Reading a minibinder against a VOC family protein, one mutation at a time

The target is a VOC family protein from Demequina, and the binder is a minibinder of 69 residues.

Target sequence: MASVATYLNFDGNCLEAFEFYKGIFGGEFLGEPMRMGDVPPSPGMPPLAPGEAERIMHVALETVAGHQIMGSDTMPSMGHVLRPGNTTYINLMVDTEEEARDLFTALSDGGEVEMPPTPMFWGDLYSAFTDRFQIQWMVIAPLEEELGHS

Starting binder sequence: SPFGVRVEVSEDGKKITVSMKEKILREALRRYYMLLFKSQGIKVRYRMEEGYDEVNYEDQLYYIIFEKQ

Modelled complex:
Amino acid sequence: MASVATYLNFDGNCLEAFEFYKGIFGGEFLGEPMRMGDVPPSPGMPPLAPGEAERIMHVALETVAGHQIMGSDTMPSMGHVLRPGNTTYINLMVDTEEEARDLFTALSDGGEVEMPPTPMFWGDLYSAFTDRFQIQWMVIAPLEEELGHS
Amino acid sequence: SPFGVRVEVSEDGKKITVSMKEKILREALRRYYMLLFKSQGIKVRYRMEEGYDEVNYEDQLYYIIFEKQ
């Protein structure tokens, strides 16, 4: 069966980021996080640079509606360089304004808010921000019409 | 290892076979080895295969086979 997941890259703090996400989305990692040092040595290859053995090769977590996020740390000794940018957001489309505000509050803590939760003309409560690990998020829920107030 | 990752190198050193028990790890391991080979100036082609464990043949195994050019 085909599937889609979001793969995130970090510069040494992948596990810290995924512990943060696990605390917000709940659940457990999908399998144990794998570190670079968990890979058997390859004959004829140089050893890992100091500190690289603890870097994350792979971790996965289920977020909203069964969507998985996955992550790894870069390997600077191998020339892997992060280029954080503004062209990609993870869009969380949730059922209620309360869920949206809770996710916004939790995920944006320590980050930079682009737009706080705001009612938009198209009928959604919308927020956008960069979290403390430089991942960009949108959180969206439909604006609710309350019976007796609508 | 708890991940079931094994690395085997052919007698002539030109074929590296990486096997693992979890399919989700295969792309991560492919990326790791491609970066490693690139950092060492080693050109490879690779292919992916599936099979079963020789001891517990009900267990699925996943492979990446790198061939030095």

Every structure and every binding effect described here is computed; none has been measured.

Q: Each round changes the parent sequence, meaning the best design so far, which at first is the starting binder. Round one puts aspartate in place of Phe3 and histidine in place of Arg31. Phe3 lies in the loop near the binder's start, against the target's Glu32, Pro33, Met34 and Asp38. Arg31, in the first helix, packs against the target's Tyr7 and hydrogen-bonds to its Asn9. What happens?

A: The pair is predicted to bind far worse, and the parent sequence stands. The model no longer places either new residue confidently on the target. One likely factor is charge: aspartate is negative, and so are the target's Glu32 and Asp38. The two mutations arrive together, so their shares can't be separated.

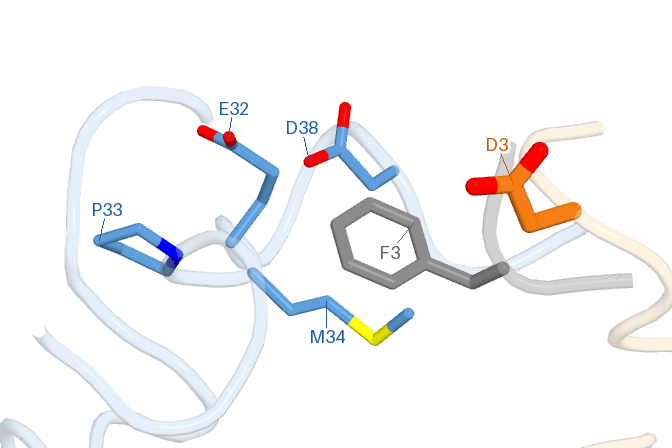
Aspartate in place of the binder's Phe3, with the old side chain in gray, the new one in orange and the target's Glu32, Pro33, Met34 and Asp38 in blue. Only one of the repeated predictions is pictured each time, with dashes for its possible hydrogen bonds; the text follows the consensus of the predictions, so the two can differ.

Q: Round two makes one mutation, tryptophan in place of Leu25. This leucine sits in the first helix and packs against the target's Met34 and His58. What does a much larger, aromatic side chain do here?

A: The mutation is predicted to be neutral, so the parent sequence is unchanged. Trp25 meets the same two target residues. Nearby, the binder's Leu29 picks up Met34 and Val39, while Val5 lets go of Met34 and Ile24 of His58. Perhaps one greasy side chain simply stands in for another, with gains and losses roughly cancelling.

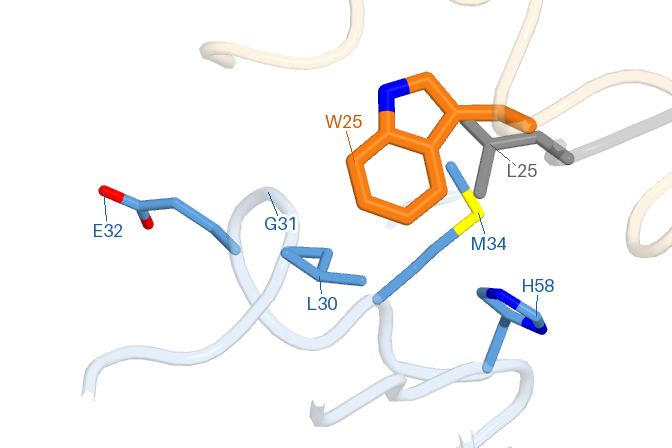
Tryptophan in place of the binder's Leu25, shown with the target's Leu30, Gly31, Glu32, Met34 and His58.

Q: The same position returns in round three, now with tyrosine in place of Leu25, together with histidine in place of Leu36. Leu36 is further along the same helix, packed against the target's Met45 and Met78. How does this pair fare?

A: It is predicted to bind better, and both mutations are carried into the parent sequence. Tyr25 keeps Met34 and His58 and adds a hydrogen bond to the backbone of the target's Glu32. His36 holds the same two methionines as before. The new hydrogen bond is a plausible source of the gain, since neither leucine nor tryptophan makes it, but histidine's part remains unknown.

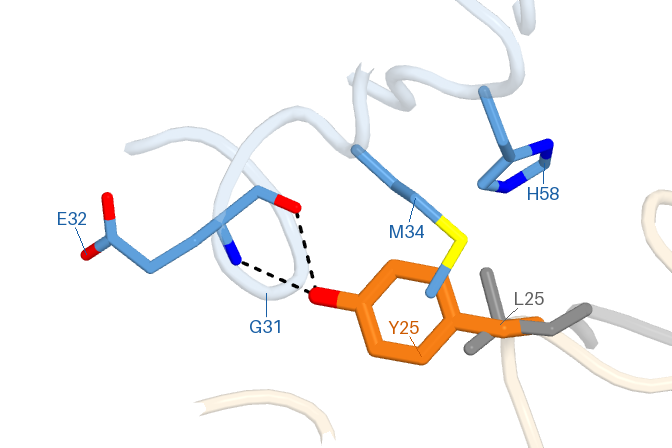
Tyrosine in place of the binder's Leu25, shown with the target's Gly31, Glu32, Met34 and His58.

Q: Round four puts asparagine in place of Arg6 and phenylalanine in place of Leu29. Arg6, in the first strand, only grazes the target's Pro40. Leu29, in the first helix, now packs against the target's Met34 and Val39. Does a bigger ring at 29 help?

A: The pair is predicted to bind worse and is dropped. Phe29 does reach further, touching Met57 as well as Met34 and Val39, while Asn6 has no lasting contact. But the binder's Tyr33 loses its packing on Val39 and its hydrogen bond to the backbone of Pro40. The larger ring may disturb its neighbours, though asparagine could also contribute.

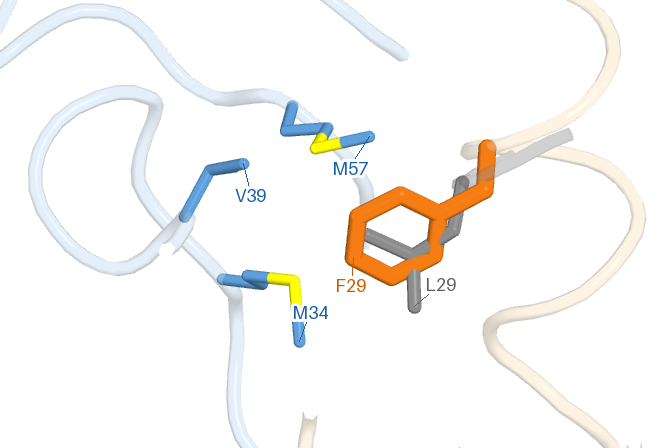
Phenylalanine in place of the binder's Leu29, shown with the target's Met34, Val39 and Met57.

Q: In round five, valine takes the place of Phe3 and tyrosine the place of Phe37. Phe3 still covers the target's Glu32, Pro33, Met34 and Asp38, and Phe37, in the first helix, has only a slight contact with the target's Ser42. What should we expect from a smaller residue at one site and an added hydroxyl at the other?

A: Together they are predicted to be deleterious, and the parent sequence is kept. Tyr37 gains packing and a hydrogen bond with Ser42. Val3, however, retains only Met34, and the binder's Arg31 loses its contacts with the target's Tyr7. Valine is probably too small to cover what phenylalanine covers.

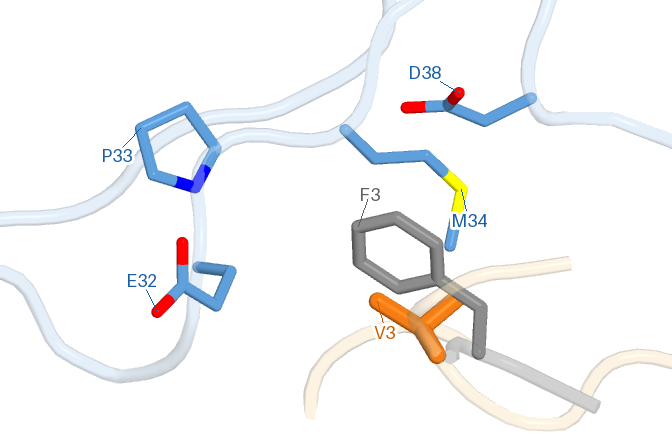
Valine in place of the binder's Phe3, shown with the target's Glu32, Pro33, Met34 and Asp38.

Q: Round six is a single mutation, phenylalanine in place of Leu35. The leucine, in the first helix, packs against the target's Met78 and His80. Is an aromatic ring any different?

A: Hardly: the prediction is neutral, and the parent sequence stays as it is. Phe35 packs against the same Met78 and His80. Both side chains are hydrophobic, which may be all this spot asks for.

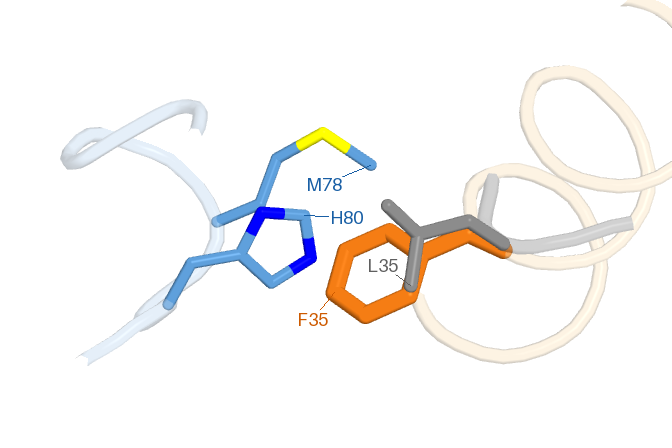
Phenylalanine in place of the binder's Leu35, shown with the target's Met78 and His80.

Q: Round seven combines lysine in place of Arg6 with phenylalanine in place of Tyr33. Arg6 still only brushes Pro40. Tyr33, in the first helix, packs against the target's Val39, Ser42 and Met45 and hydrogen-bonds to the backbone of Pro40. How much does losing that hydroxyl matter?

A: Very little, it seems, as the pair is predicted to be neutral and is not adopted. Phe33 keeps Val39 and Met45 but gives up Ser42 and the hydrogen bond. Lys6 grazes Pro40 just as arginine did. The ring's hydrophobic contacts may do most of the work at 33, although a small effect from lysine could be masking a cost.

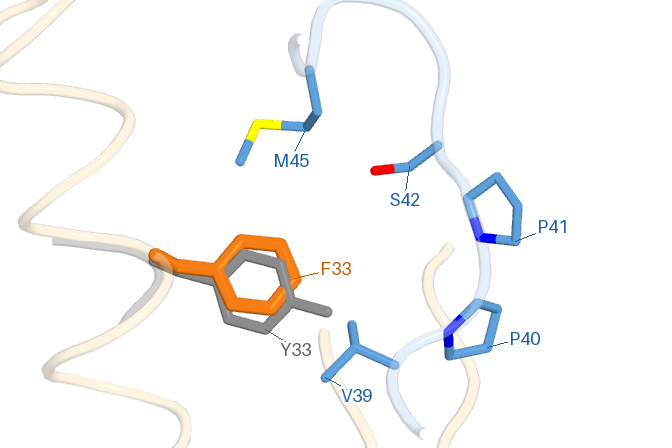
Phenylalanine in place of the binder's Tyr33, shown with the target's Val39, Pro40, Pro41, Ser42 and Met45.

Q: Round eight puts leucine in place of Val5. This valine lies in the loop before the first strand and packs against the target's Pro40. What can one extra carbon do?

A: It is predicted to be beneficial, and Leu5 joins the parent sequence. Leu5 keeps Pro40 and also packs against Met34, while the binder's Phe3 loses its contact with Pro33. The simplest reading is that the longer side chain buries more hydrophobic surface.

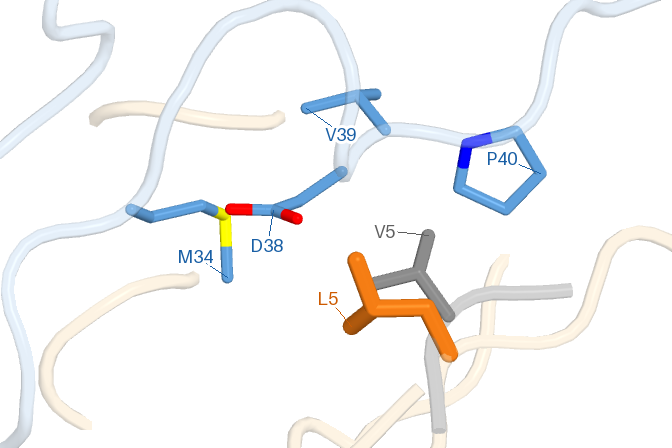
Leucine in place of the binder's Val5, shown with the target's Met34, Asp38, Val39 and Pro40.

Q: Round nine puts valine in place of Ala28, a small residue in the first helix that packs against the target's Met57 and His58. Is there room for more?

A: The mutation is predicted to bind worse, so alanine remains. Val28 touches the same two residues and gains nothing new itself. Around it, the binder's Leu29 loses Met57 and His36 loses Met75, though Phe3 regains Pro33. The added bulk may push neighbouring side chains out of good positions.

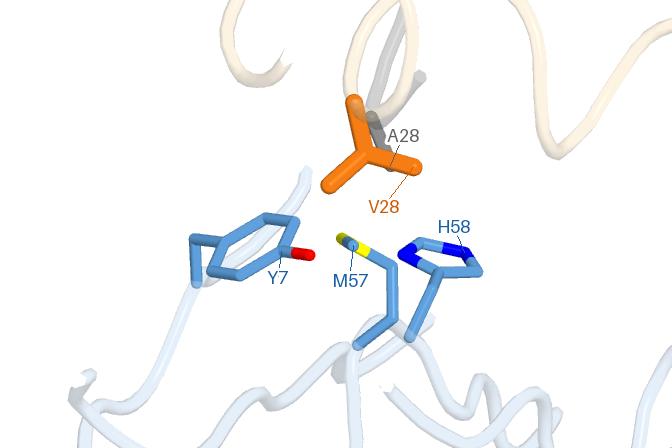
Valine in place of the binder's Ala28, shown with the target's Tyr7, Met57 and His58.

Q: Round ten works at the very start of the chain, with asparagine in place of Ser1 and lysine in place of Pro2. Ser1 has no lasting contact with the target, and Pro2 just grazes its Glu32. Do polar and charged residues help here?

A: The pair is predicted to be neutral and is not carried forward. Yet new contacts do appear: Asn1 hydrogen-bonds to the backbone of Asp38, and Lys2 forms a salt bridge with Glu32. Polar contacts at an exposed chain end often pay back little, because they replace contacts with water.

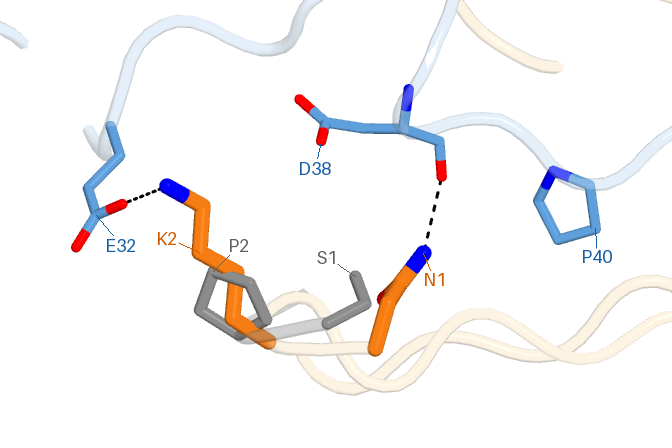
Lysine in place of the binder's Pro2 and asparagine in place of Ser1, shown with the target's Glu32, Asp38 and Pro40.

Q: Round eleven returns valine to position 5 in place of Leu5, and adds leucine in place of Ile24. Leu5 packs against the target's Met34 and Pro40. Ile24, in the first helix, lightly touches Leu30, Gly31 and His58. What does the swap do?

A: It is predicted to bind worse than the parent sequence, which therefore holds. Val5 keeps Pro40 but loses Met34, while Leu24 has the same light contacts as isoleucine. The shorter residue at 5 is the likelier cause, in keeping with round eight, but the pairing leaves some doubt.

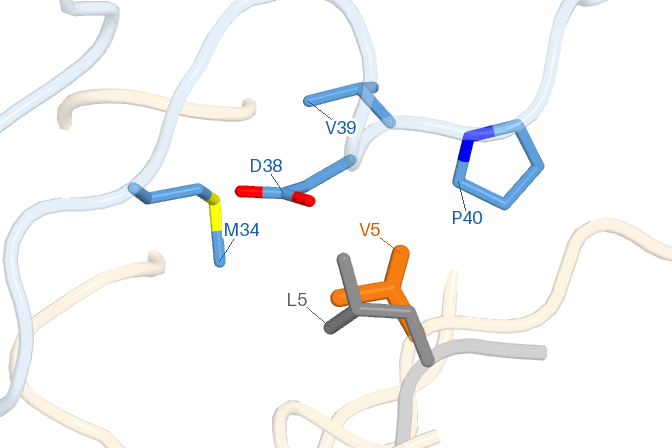
Valine in place of the binder's Leu5, shown with the target's Met34, Asp38, Val39 and Pro40.

Q: Round twelve takes lysine in place of Pro2 by itself. Pro2 barely meets the target's Glu32. What is the lysine worth alone?

A: On its own it is predicted to be neutral, and proline stays. Lys2 again forms the salt bridge with Glu32. Opposite charges suit each other, but the benefit may be offset by the cost of stripping water from both.

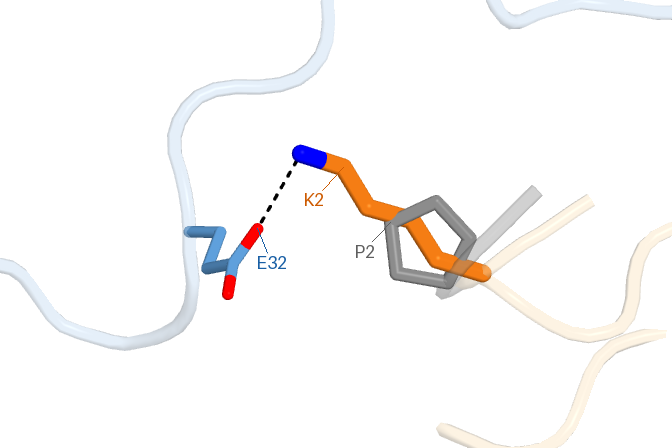
Lysine in place of the binder's Pro2, shown with the target's Glu32.

Q: Round thirteen puts phenylalanine in place of Tyr25 and glutamine in place of Leu35. Tyr25 packs against the target's Met34 and His58 and hydrogen-bonds to the backbone of Glu32; Leu35 packs against Met78 and His80. Which contacts survive?

A: The pair is predicted to be deleterious, and neither mutation is kept. Phe25 packs against Gly31, Met34 and His58 but cannot make the hydrogen bond. Gln35 still packs against Met78 and now hydrogen-bonds to His80. Losing tyrosine's hydroxyl is one plausible cost, and a polar group in a greasy spot is another; this round can't tell them apart.

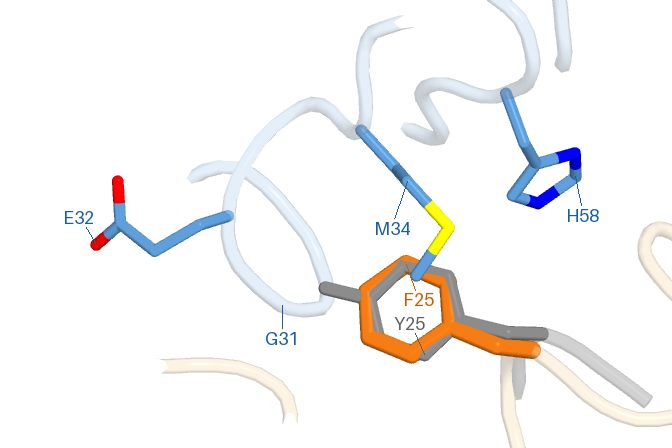
Phenylalanine in place of the binder's Tyr25, shown with the target's Gly31, Glu32, Met34 and His58.

Q: Round fourteen brings two tryptophans, one in place of Ala28 and one in place of Tyr32. Ala28 packs against the target's Met57 and His58. Tyr32, one turn along the helix, packs against Met36, Val39, Met57 and Met75. Do larger surfaces make a better interface?

A: Not here: the pair is predicted to bind far worse, and the parent sequence stands. Trp28 adds Tyr7 and Met70 to its contacts, and Trp32 adds Leu48, while the binder's Tyr25 loses His58. The contact list alone doesn't explain so large a drop. Crowding is a reasonable guess, since even valine at 28 is predicted to be harmful.

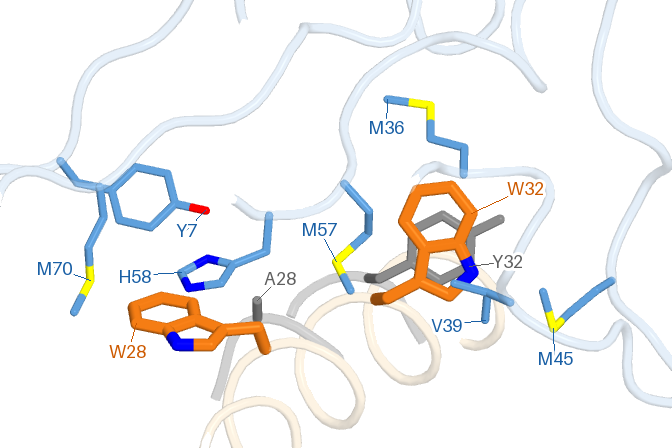
Tryptophan in place of both Tyr32 and Ala28 of the binder, shown with the target's Tyr7, Met36, Val39, Met45, Met57, His58 and Met70.

Q: Round fifteen trims two helix residues, with valine in place of Ile24 and valine in place of Leu29. Ile24 lightly touches the target's Leu30, Gly31 and His58, whereas Leu29 packs against Met34, Val39 and Met57. What does the shortening cost?

A: A great deal, by the prediction: the pair binds far worse and is discarded. Val29 keeps only Met34, and Val24 no longer touches Gly31. The lost hydrophobic contact at 29 is the likelier reason, though the change at 24 may add to it.

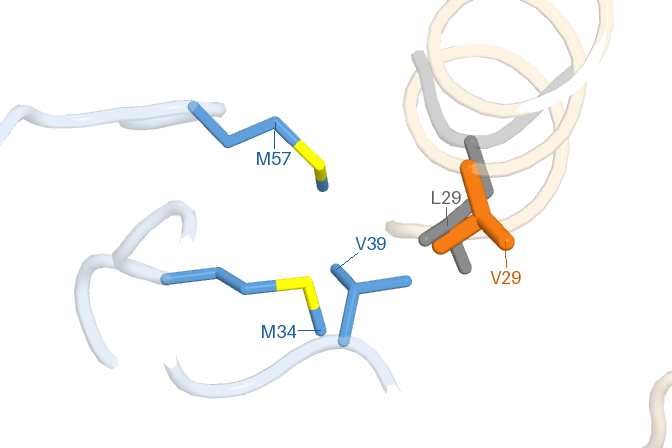
Valine in place of the binder's Leu29, shown with the target's Met34, Val39 and Met57.

Q: Round sixteen puts glutamine in place of Leu29 and tyrosine in place of Phe37. Leu29 packs against Met34, Val39 and Met57 of the target, and Phe37 only skims Ser42. Can a polar side chain of similar length fill in for leucine?

A: The pair is predicted to be strongly deleterious, and the parent sequence is retained. Gln29 is left with faint contacts to the same three residues, and Tyr37 has no lasting contact this time. A polar group facing two methionines and a valine is a poor match, which probably accounts for much of the loss.

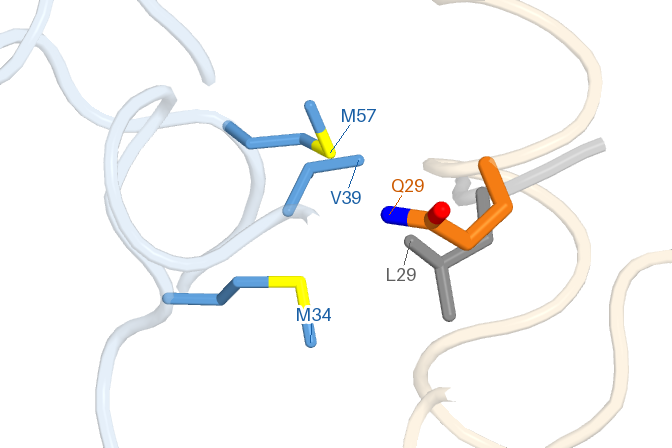
Glutamine in place of the binder's Leu29, shown with the target's Met34, Val39 and Met57.

Q: Round seventeen puts lysine in place of Leu5 and glutamine in place of Tyr25. Leu5 packs against the target's Met34 and Pro40; Tyr25 packs against Met34 and His58 and hydrogen-bonds to the backbone of Glu32. What if both turn polar?

A: The prediction is far worse binding, so both originals stay. Neither new residue is placed with confidence, which leaves no contacts to interpret. Replacing two hydrophobic surfaces near the same methionine with polar ones is the probable trouble.

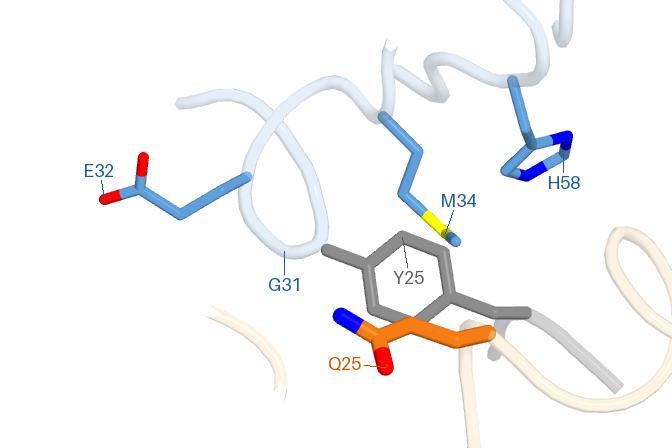
Glutamine in place of the binder's Tyr25, shown with the target's Gly31, Glu32, Met34 and His58.

Q: Round eighteen pairs valine in place of Leu5 with phenylalanine in place of Tyr32. Leu5 packs against Met34 and Pro40, and Tyr32 against Met36, Val39, Met57 and Met75, all on the target. Is the tyrosine's hydroxyl needed?

A: The pair is predicted to bind worse and goes no further. Val5 once more loses Met34. Phe32 keeps all of tyrosine's contacts and adds Met45, so nothing recorded there explains a loss. The shorter side chain at 5 may be enough, and the hydroxyl question stays open.

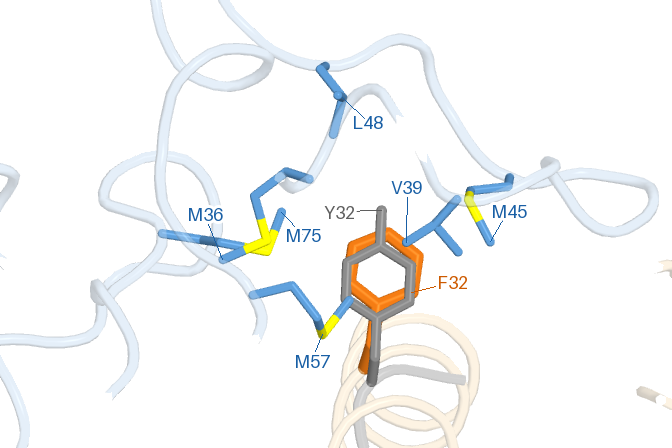
Phenylalanine in place of the binder's Tyr32, shown with the target's Met36, Val39, Met45, Leu48, Met57 and Met75.

Q: Round nineteen joins lysine in place of Pro2 with alanine in place of Leu61. Pro2 grazes the target's Glu32, while Leu61, in the fourth strand, has no lasting contact with the target. Can a residue away from the interface matter?

A: The pair is predicted to bind better, and both mutations enter the parent sequence. Lys2 forms its salt bridge with Glu32, Ala61 still touches nothing on the target, and the binder's Ser39 gains packing on Met78. Lysine alone is neutral in round twelve, so alanine, or the combination, seems to matter. The contacts don't show how.

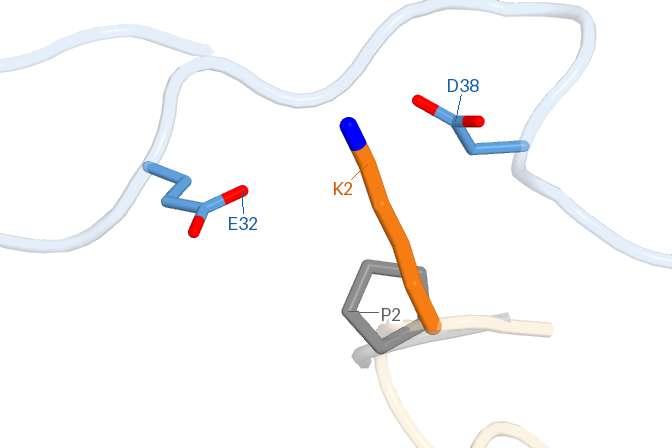
Lysine in place of the binder's Pro2, shown with the target's Glu32 and Asp38.

The best design therefore carries Lys2, Leu5, Tyr25, His36 and Ala61, and it is predicted to bind far better than the starting binder.

Final binder sequence: SKFGLRVEVSEDGKKITVSMKEKIYREALRRYYMLHFKSQGIKVRYRMEEGYDEVNYEDQAYYIIFEKQ

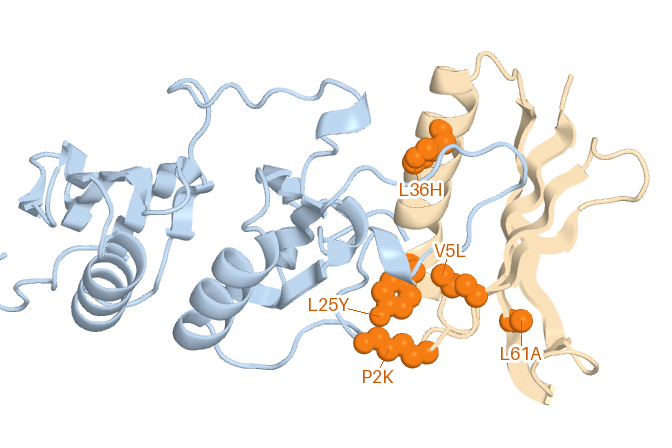
The whole final complex, with the target in pale blue, the binder in pale orange and the side chains that differ from the start as orange spheres.

What, then, does this target want from a binder? The predictions favor a mostly hydrophobic face, built from the first helix and the loop before the first strand, laid over the target's methionines, Val39 and Pro40. At position 5 they favor leucine, long enough to reach Met34 as well as Pro40. At 25 they favor tyrosine, an aromatic ring that can also hydrogen-bond to the backbone of Glu32. Leucine suits 29: phenylalanine, valine and glutamine all come out worse there, though each is tested with a partner. Position 28 calls for small alanine. At 35 leucine and phenylalanine serve equally well, and at 33 the aromatic ring appears to matter more than the hydroxyl.

Other lessons are softer. Phe3, Arg31 and Tyr32 look worth keeping, but their replacements are only tried in pairs. His36 and Ala61 belong to pairs that improve the prediction, without proof of their own share. Lys2 matches the charge of Glu32, yet adds nothing noticeable alone.

What the predictions advise against is extra bulk at 28, a shortened side chain at 5, and, with less certainty, polar groups at 5, 25 and 29 or a negative charge at 3 beside Glu32 and Asp38. They also caution that a new contact is not always a gain: several rounds add contacts and still come out no better, or worse.